The target was a polymer-forming cytoskeletal family protein from Bacteriovoracales.

Target sequence: MAEYIEIKQQEFSFFGKGSSITGKFNLRGTTRLSSSVEGELTMTDSSDLTIETEGQFLGTINCHNVEIHGRFSGKINATGKVTIFPSAFVKGELIARSINIGPGASVNINGHTLEK

Starting nanobody, numbered sequentially along the chain: EVQLQASGGGLVQPGGSLRLSCAASGIPNRFVIYSWYRQAPGKQREVVATIYNERLTEYQDSVEGRFTISRDMAKNTVYLQMNSLKPEDTAVYFCNAELIFRSGEDYWGQGTQVTVSS

Folding the sequences together gives this model.
């Protein structure tokens, strides 16, 4: 049995594999990065951000929640949760309400959790 | 051909200043992380400062407020301005470039000696 999922009401951004993009990005809606991005990325709402396995980010991210499967270098300012998956390589500074690190991830970070 | 050429070391008295330069060639000006490392005699090499891009830097606690890493994109050159130098800053300083596109690929410059002594 297949369920039909209505996607026309969702806002999202997808940065596709094979692209290299530099700039300042202000995004809404669920966002997935499979490209190489350098610069500043701000989620202007509380939508989830994912750096996919082939994705790479260099610079500053401001978001609510982020999942990292690929590579991140720089600074993350998260108002919610940062989840680092076993496939990830993460370097730099992470500020979040909570930080979860999966076994096997390559991590070289200064992590700071926000107090209640 | 990738080359990193570090220069600007020397002998200086405590409280003095030095500016190190690392000229990069054969390295793109995007998707690259530069760091300065130092190694004192008998110690492990340690990272001193990292520049992820022109607006994002990171420092070892012991040098924060005294050292400044910066980058001239037009000259493809990375600098380390070292102020208020202390004897414990005495070391050989190395610049490093890490290309984030290529897994595990980084490059090292020759060391430049910094000696802080009365």

All structures and effects on binding were computed, and none was measured by experiment.

F101L in the binder, when compared with the starting design, produced tighter predicted binding. In CDR3, Phe101 had packed against target Ser36, whereas leucine only grazed target Ser20, Ser36 and Gln56. Binder Ile100 came to rest on target Gln56, and binder Arg55 lost its salt bridge to target Glu40. These contacts did not readily explain the gain. The design became the incumbent, the best so far and the basis for further substitutions.

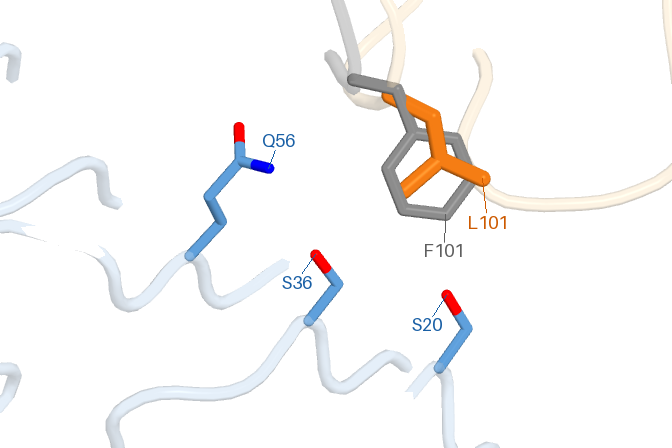
F101L beside Ser20, Ser36 and Gln56, with the old side chain gray, the new one orange and target residues blue. Each close-up shows one of several predicted models, with close polar atoms joined by dashes; the description keeps to bonds found in a majority of the models.

Computationally, the binder carrying I33K/S103E bound very unfavorably compared with the incumbent. Ile33 in CDR1 had packed on target Leu58. Lysine gave up that hydrophobic contact and brought a positive charge near target Lys91, a plausible source of repulsion. Binder Glu103, like the serine before it, scarcely reached target Arg71, and a salt bridge from binder Glu98 to that arginine disappeared.

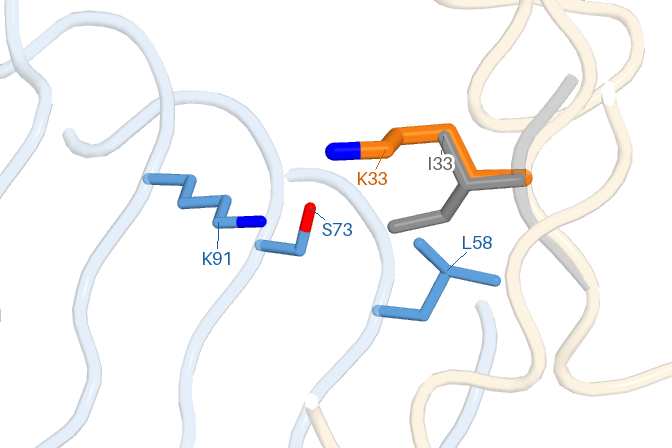
I33K with target Leu58, Ser73 and Lys91.

Introduced into the incumbent, L56Q produced a large loss in predicted binding. Leu56 in CDR2 had lain across target Gly59, Gly74 and Lys75, but glutamine kept only the lysine contact. Glycines leave a strand's backbone open to close packing, and the longer, polar side chain apparently failed to cover this patch. The bridge from binder Glu98 to target Arg71 was also lost.

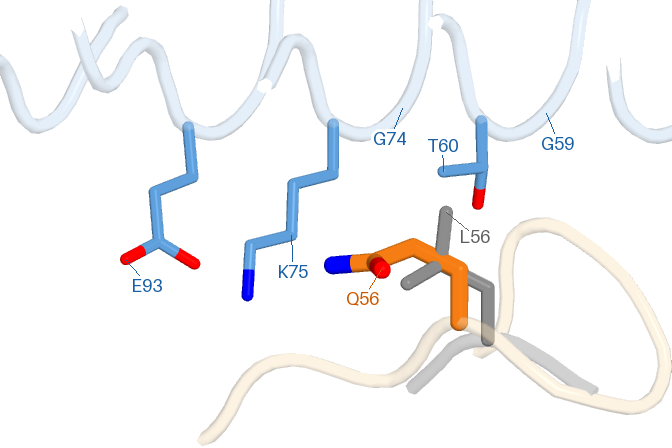
L56Q with target Gly59, Gly74 and Lys75.

Y52W/L101F/S103Q/G104E, when compared with the incumbent, gave looser modelled binding. In CDR2, tryptophan kept the contacts of Tyr52 with target Leu58, Ser73 and Gly74 and added Lys91 and Gly92. The restored Phe101 packed on target Ser36 and Gln56. However, binder Gln103 and Glu104 found no stable partner, and the Glu98 bridge to target Arg71 broke. The broader aromatic contacts evidently did not offset the costs of the combination.

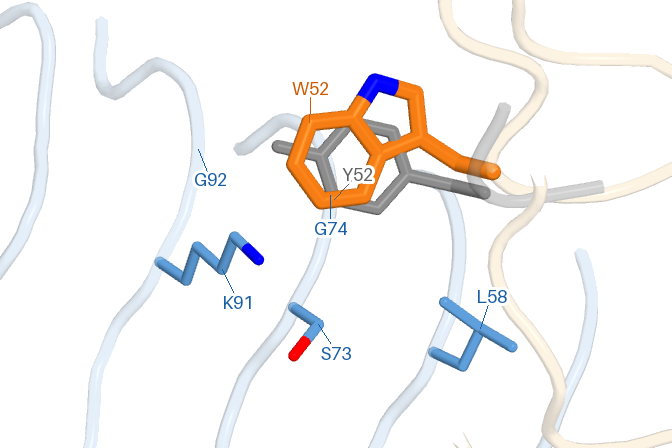
Y52W with target Leu58, Ser73, Gly74, Lys91 and Gly92.

In the calculations, the binder carrying I33T bound unfavorably relative to the incumbent. Threonine is branched like isoleucine but smaller and more polar, and it merely brushed target Leu58, Ser73 and Lys91. Elsewhere, binder Glu58 gained a hydrogen bond to target Asn110 but approached the like-charged Glu93, and binder Glu98 parted from target Arg71. Together with the lysine variant, this suggested that position 33 needed nonpolar bulk against target Leu58.

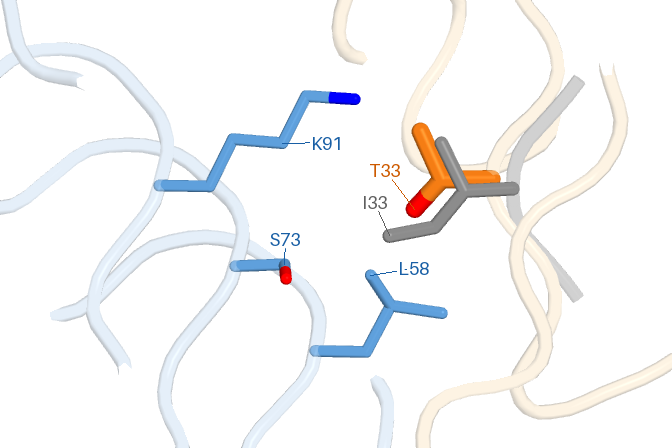
I33T with target Leu58, Ser73 and Lys91.

Placed in the incumbent, F31Y brought a loss in predicted binding. Phe31 in CDR1 had packed on target Ser20, Thr22, Ser36, Val37 and Glu38, with a backbone hydrogen bond to Glu38. Tyrosine kept all but the Thr22 contact and added a hydrogen bond to the backbone of target Ile21. A hydroxyl must shed water to enter an interface, and the new bond may not have repaid that cost.

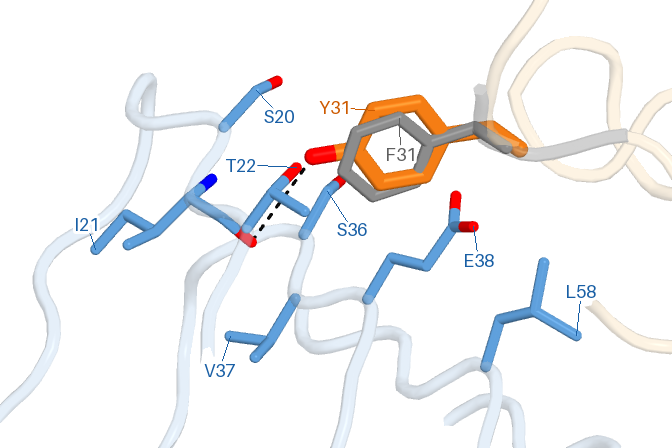
F31Y with target Ser20, Ile21, Thr22, Ser36, Val37 and Glu38.

F31H/I100S/L101S/S103Y produced much looser predicted binding than the incumbent showed. Binder His31 hydrogen-bonded to target Ser20 but no longer packed on Thr22. In CDR3, Ser100 lost the isoleucine's packing on target Gln56, Ser101 made a backbone hydrogen bond to that glutamine, and Tyr103 reached target Phe89. Three hydrophobic side chains had become polar at once, and the new contacts probably could not replace their burial.

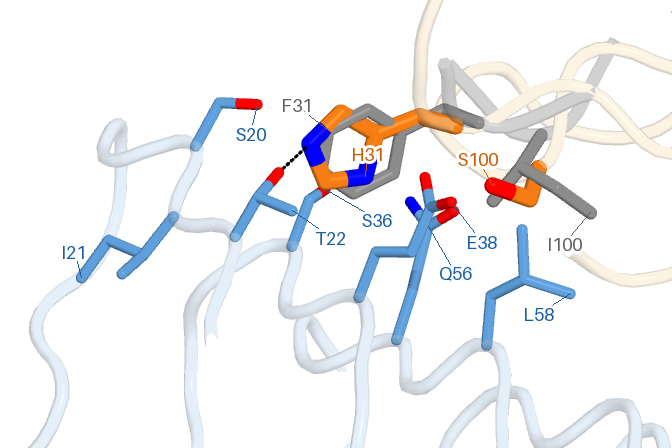
F31H and I100S with target Ser20, Thr22, Ser36, Glu38 and Gln56.

Computationally, the binder with Y52W/G104D bound less favorably than the incumbent. Tryptophan again extended the CDR2 contact to target Lys91 and Gly92. Binder Asp104 formed a salt bridge with target Arg71, which glycine had hardly touched, but binder Glu98 lost its own bridge to that residue. One ion pair had thus been exchanged for another, and the decline could not be assigned to either substitution alone.

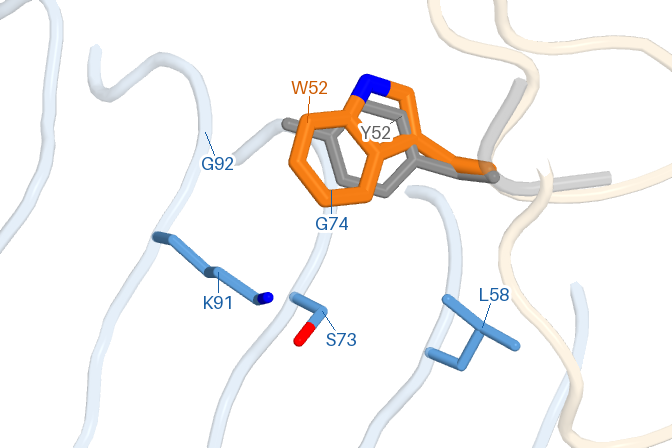
Y52W against target Leu58, Ser73, Gly74, Lys91 and Gly92.

Introduced into the incumbent, N53T/R55H produced a gain in predicted binding. In CDR2, Asn53 had only skimmed target Glu38, Leu58 and Gly59, whereas threonine packed on Glu38. Arg55 had lacked a steady partner, and histidine lightly touched target Glu40. Compact side chains may have fitted this edge of the site better, although their contributions were not separated. Both were carried forward in the new incumbent.

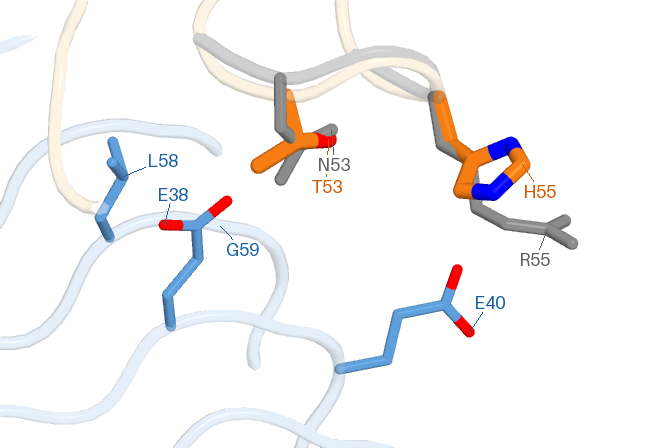
N53T and R55H with target Glu38, Glu40, Leu58 and Gly59.

R30K/Y52G/T53S/E58G, when compared with the incumbent, gave far looser computed binding, and no reliable bound arrangement emerged. In the incumbent, Arg30 had packed on target Thr22 and paired with Glu38, Tyr52 had covered target Leu58, Ser73, Gly74 and Lys91, and Thr53 had rested on target Glu38. Binder Glu58 had hydrogen-bonded to target Asn110. Removing so much side chain, with two flexible glycines entering CDR2, plausibly dismantled the binding surface.

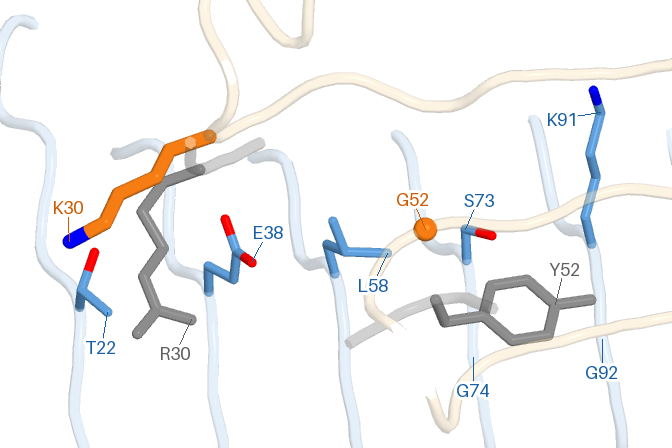
R30K and Y52G with target Thr22, Glu38, Leu58, Ser73, Gly74 and Lys91.

The binder carrying F31L/T53I was modelled to bind far less favorably than the incumbent. Leu31 held on to target Glu38 but lost the ring's contacts with Ser20, Ser36 and Val37. Binder Ile53 extended its packing from target Glu38 to Leu58 and Gly59, while binder Arg30 lost its salt bridge to Glu38. Hydrophobicity alone seemed insufficient at position 31, where a flat ring covered more surface.

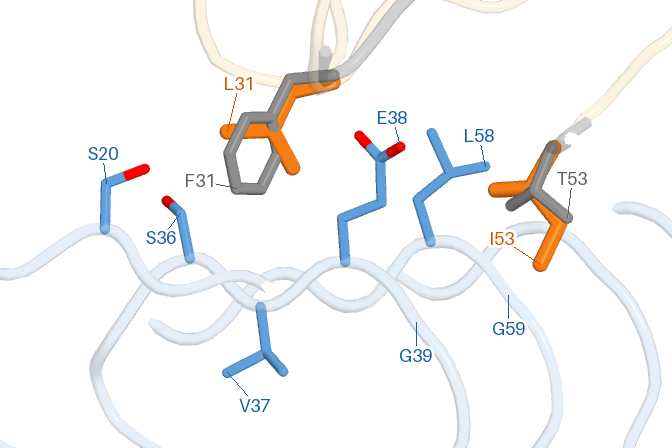
F31L and T53I with target Ser20, Ser36, Val37, Glu38, Leu58 and Gly59.

Added to the incumbent, L56T produced no net change in predicted binding. Unlike glutamine, threonine preserved the packing on target Gly59, Gly74 and Lys75, and it added a hydrogen bond to Thr60. The backbone of binder Thr57 also bonded to target Lys75. A polar residue was therefore tolerated here, apparently provided that it still covered the glycines. The incumbent kept its leucine.

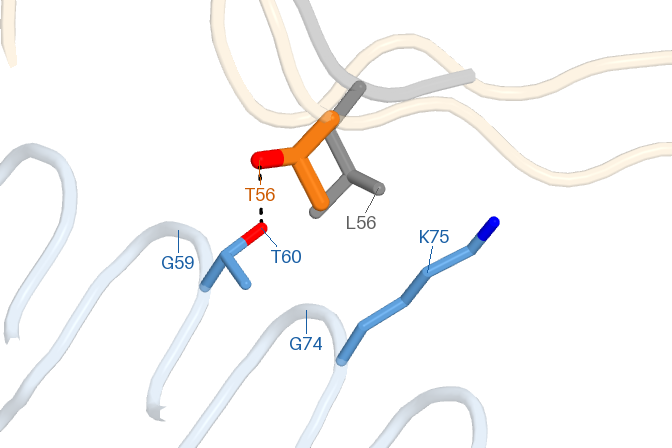
L56T with target Gly59, Thr60, Gly74 and Lys75.

F31M/Y52A/L101G/G104A in the binder produced much looser predicted binding than the incumbent had. Met31 packed on target Glu38, Gln56 and Leu58, abandoning Ser20, Ser36 and Val37. Binder Ala52 retained only a trace of contact with target Leu58. In CDR3, Gly101 and Arg102 made backbone hydrogen bonds to target Arg71, which Ala104 hardly reached. The loss of two aromatic rings was the likeliest cause.

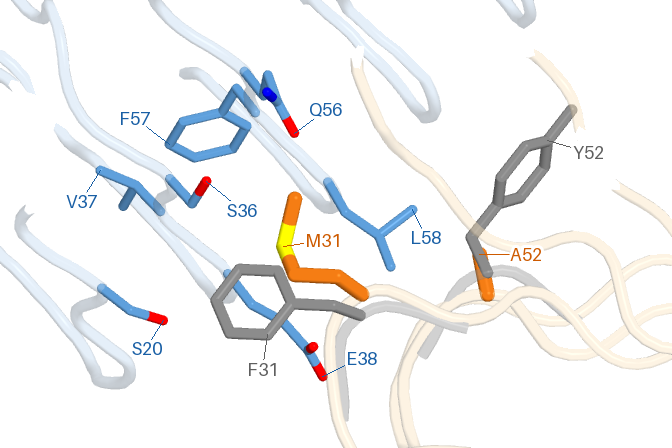
F31M and Y52A with target Ser20, Ser36, Val37, Glu38, Gln56 and Leu58.

Computationally, the binder carrying Y52V/I100T bound unfavorably compared with the incumbent. Valine still packed on target Leu58 but fell short of Ser73, Gly74 and Lys91. Binder Thr100 traded packing on target Gln56 for a backbone hydrogen bond to it and packing on Leu58. The result was consistent with a need for tyrosine's reach, although position 100 may have shared the cost.

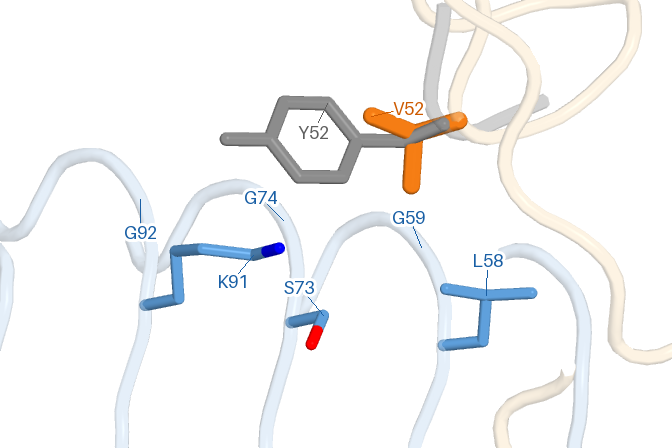
Y52V with target Leu58, Ser73, Gly74 and Lys91.

Introduced into the incumbent, L56T/L101R left predicted binding essentially unchanged. Threonine reproduced its earlier packing and its hydrogen bond to target Thr60. Binder Arg101 made no lasting contact, and neighboring Ile100 slipped off target Gln56. Because L56T alone had been neutral, the light contacts of Leu101 appeared to contribute little. Neither substitution was retained.

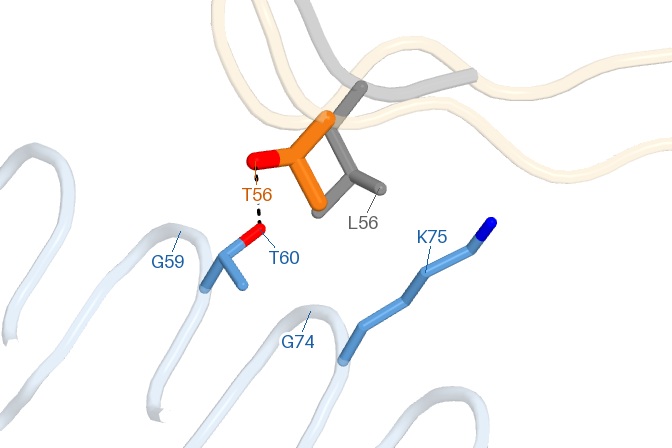
L56T beside target Gly59, Thr60, Gly74 and Lys75.

T53I/E54A/E58N/G104D, when compared with the incumbent, gave far looser modelled binding. Binder Ile53 again packed on target Glu38, Leu58 and Gly59, and Ala54 removed a negative charge from near Glu38. Binder Asn58 lost the glutamate's hydrogen bond to target Asn110, and Asp104 found no steady partner. These changes did not account well for so large a loss, although both designs containing Ile53 had fared poorly.

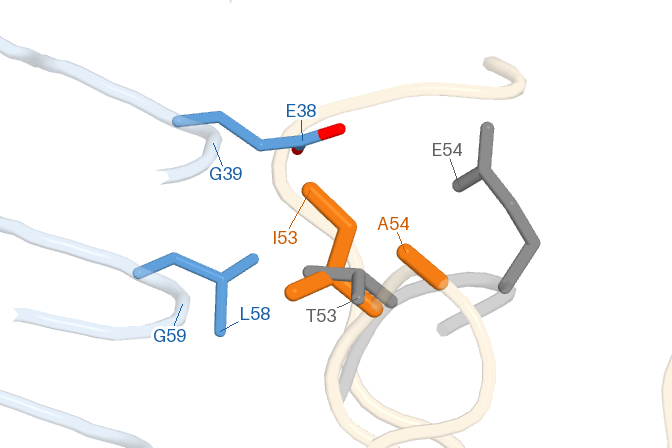
T53I and E54A with target Glu38, Gly39, Leu58 and Gly59.

In the calculations, the binder carrying L56T/E58S/I100F/S103G bound favorably compared with the incumbent. Ile100 had packed only on target Gln56, whereas phenylalanine spread across Gln56, Phe57, Leu58, Arg71, Phe72 and Ser73, spanning two strands. Binder Thr56 bonded to target Thr60 as before, and binder His55 settled on target Glu40. Ser58 gave up the bond to target Asn110, and Gly103 remained peripheral. The new ring was the most plausible source of the gain, although it was not tested alone. All four substitutions passed into the new incumbent.

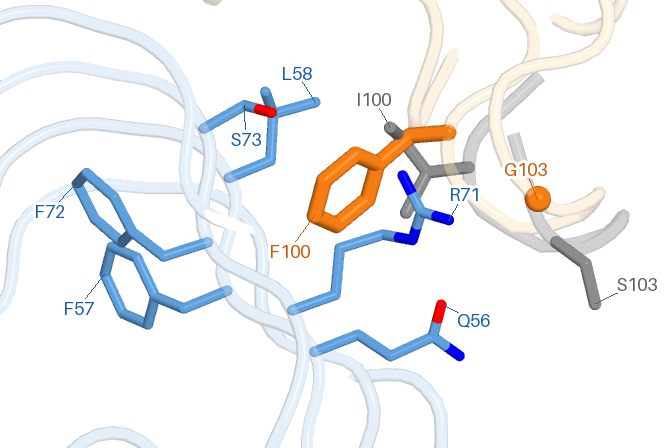
I100F and S103G with target Gln56, Phe57, Leu58, Arg71, Phe72 and Ser73.

Introduced into the incumbent, T53H/T56I produced a large loss in predicted binding. Binder His53 hydrogen-bonded to target Glu38 and packed on Gly39 and Gly59 but left Leu58. Binder Ile56 lost both the threonine's bond to target Thr60 and its packing on Gly59, Gly74 and Lys75. His55 and Thr57 of the binder also lost contacts, suggesting that the bulkier pair had displaced CDR2.

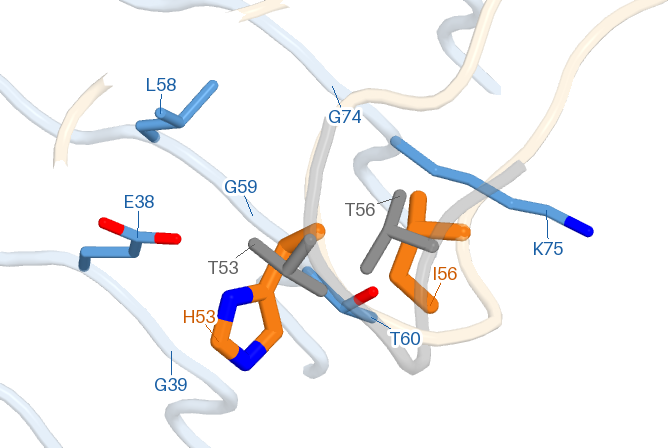
T53H and T56I with target Glu38, Gly39, Gly59, Thr60, Gly74 and Lys75.

V32P in the binder, when compared with the incumbent, produced looser predicted binding. Val32 in CDR1 had only grazed target Leu58, and proline made no steady contact. Its neighbors shifted, however: Arg30 left target Thr22, and Phe31 moved from target Ser20 toward Leu58 and lost its backbone hydrogen bond to Glu38. Proline's constrained backbone probably distorted the loop.

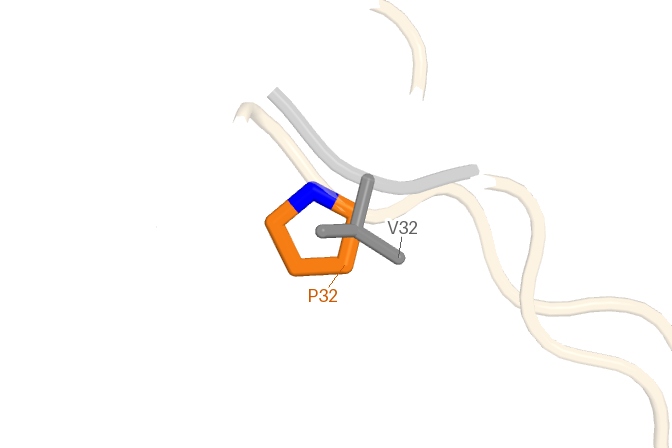
V32P, with no target residue close enough to be drawn.

The best design overall carried N53T/R55H/L56T/E58S/I100F/L101L's predecessor substitution F101L and S103G. It had a confidently modelled interface and was predicted to bind far better than the starting nanobody.

Best sequence: EVQLQASGGGLVQPGGSLRLSCAASGIPNRFVIYSWYRQAPGKQREVVATIYTEHTTSYQDSVEGRFTISRDMAKNTVYLQMNSLKPEDTAVYFCNAELFLRGGEDYWGQGTQVTVSS

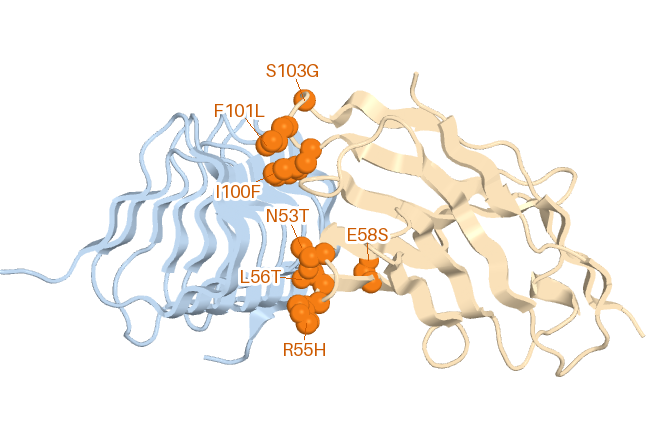
The final complex, with the target pale blue, the binder pale orange and side chains differing from the start as orange spheres.

The predictions favored close packing across the target's strands by three aromatic binder residues: Phe31 over Ser20 and Ser36 to Glu38, Tyr52 over Leu58, Ser73 and Gly74, and Phe100 over Gln56 to Leu58 and Arg71 to Ser73. Target Leu58 lay at the center and also received the nonpolar binder Ile33. In CDR2, the models favored a compact threonine at 53, alongside histidine at 55, and either leucine or threonine at 56 to cover the target's glycines. Binder Glu98 supplied a salt bridge to target Lys91, while position 101 accepted leucine or arginine.

The predictions disfavored departures from phenylalanine at 31 or tyrosine at 52, polar or positive residues at 33, proline at 32, glutamine at 56 and larger residues at 53, although several of these were seen only in combination. Added hydrogen bonds and salt bridges generally did not rescue designs that had given up packing.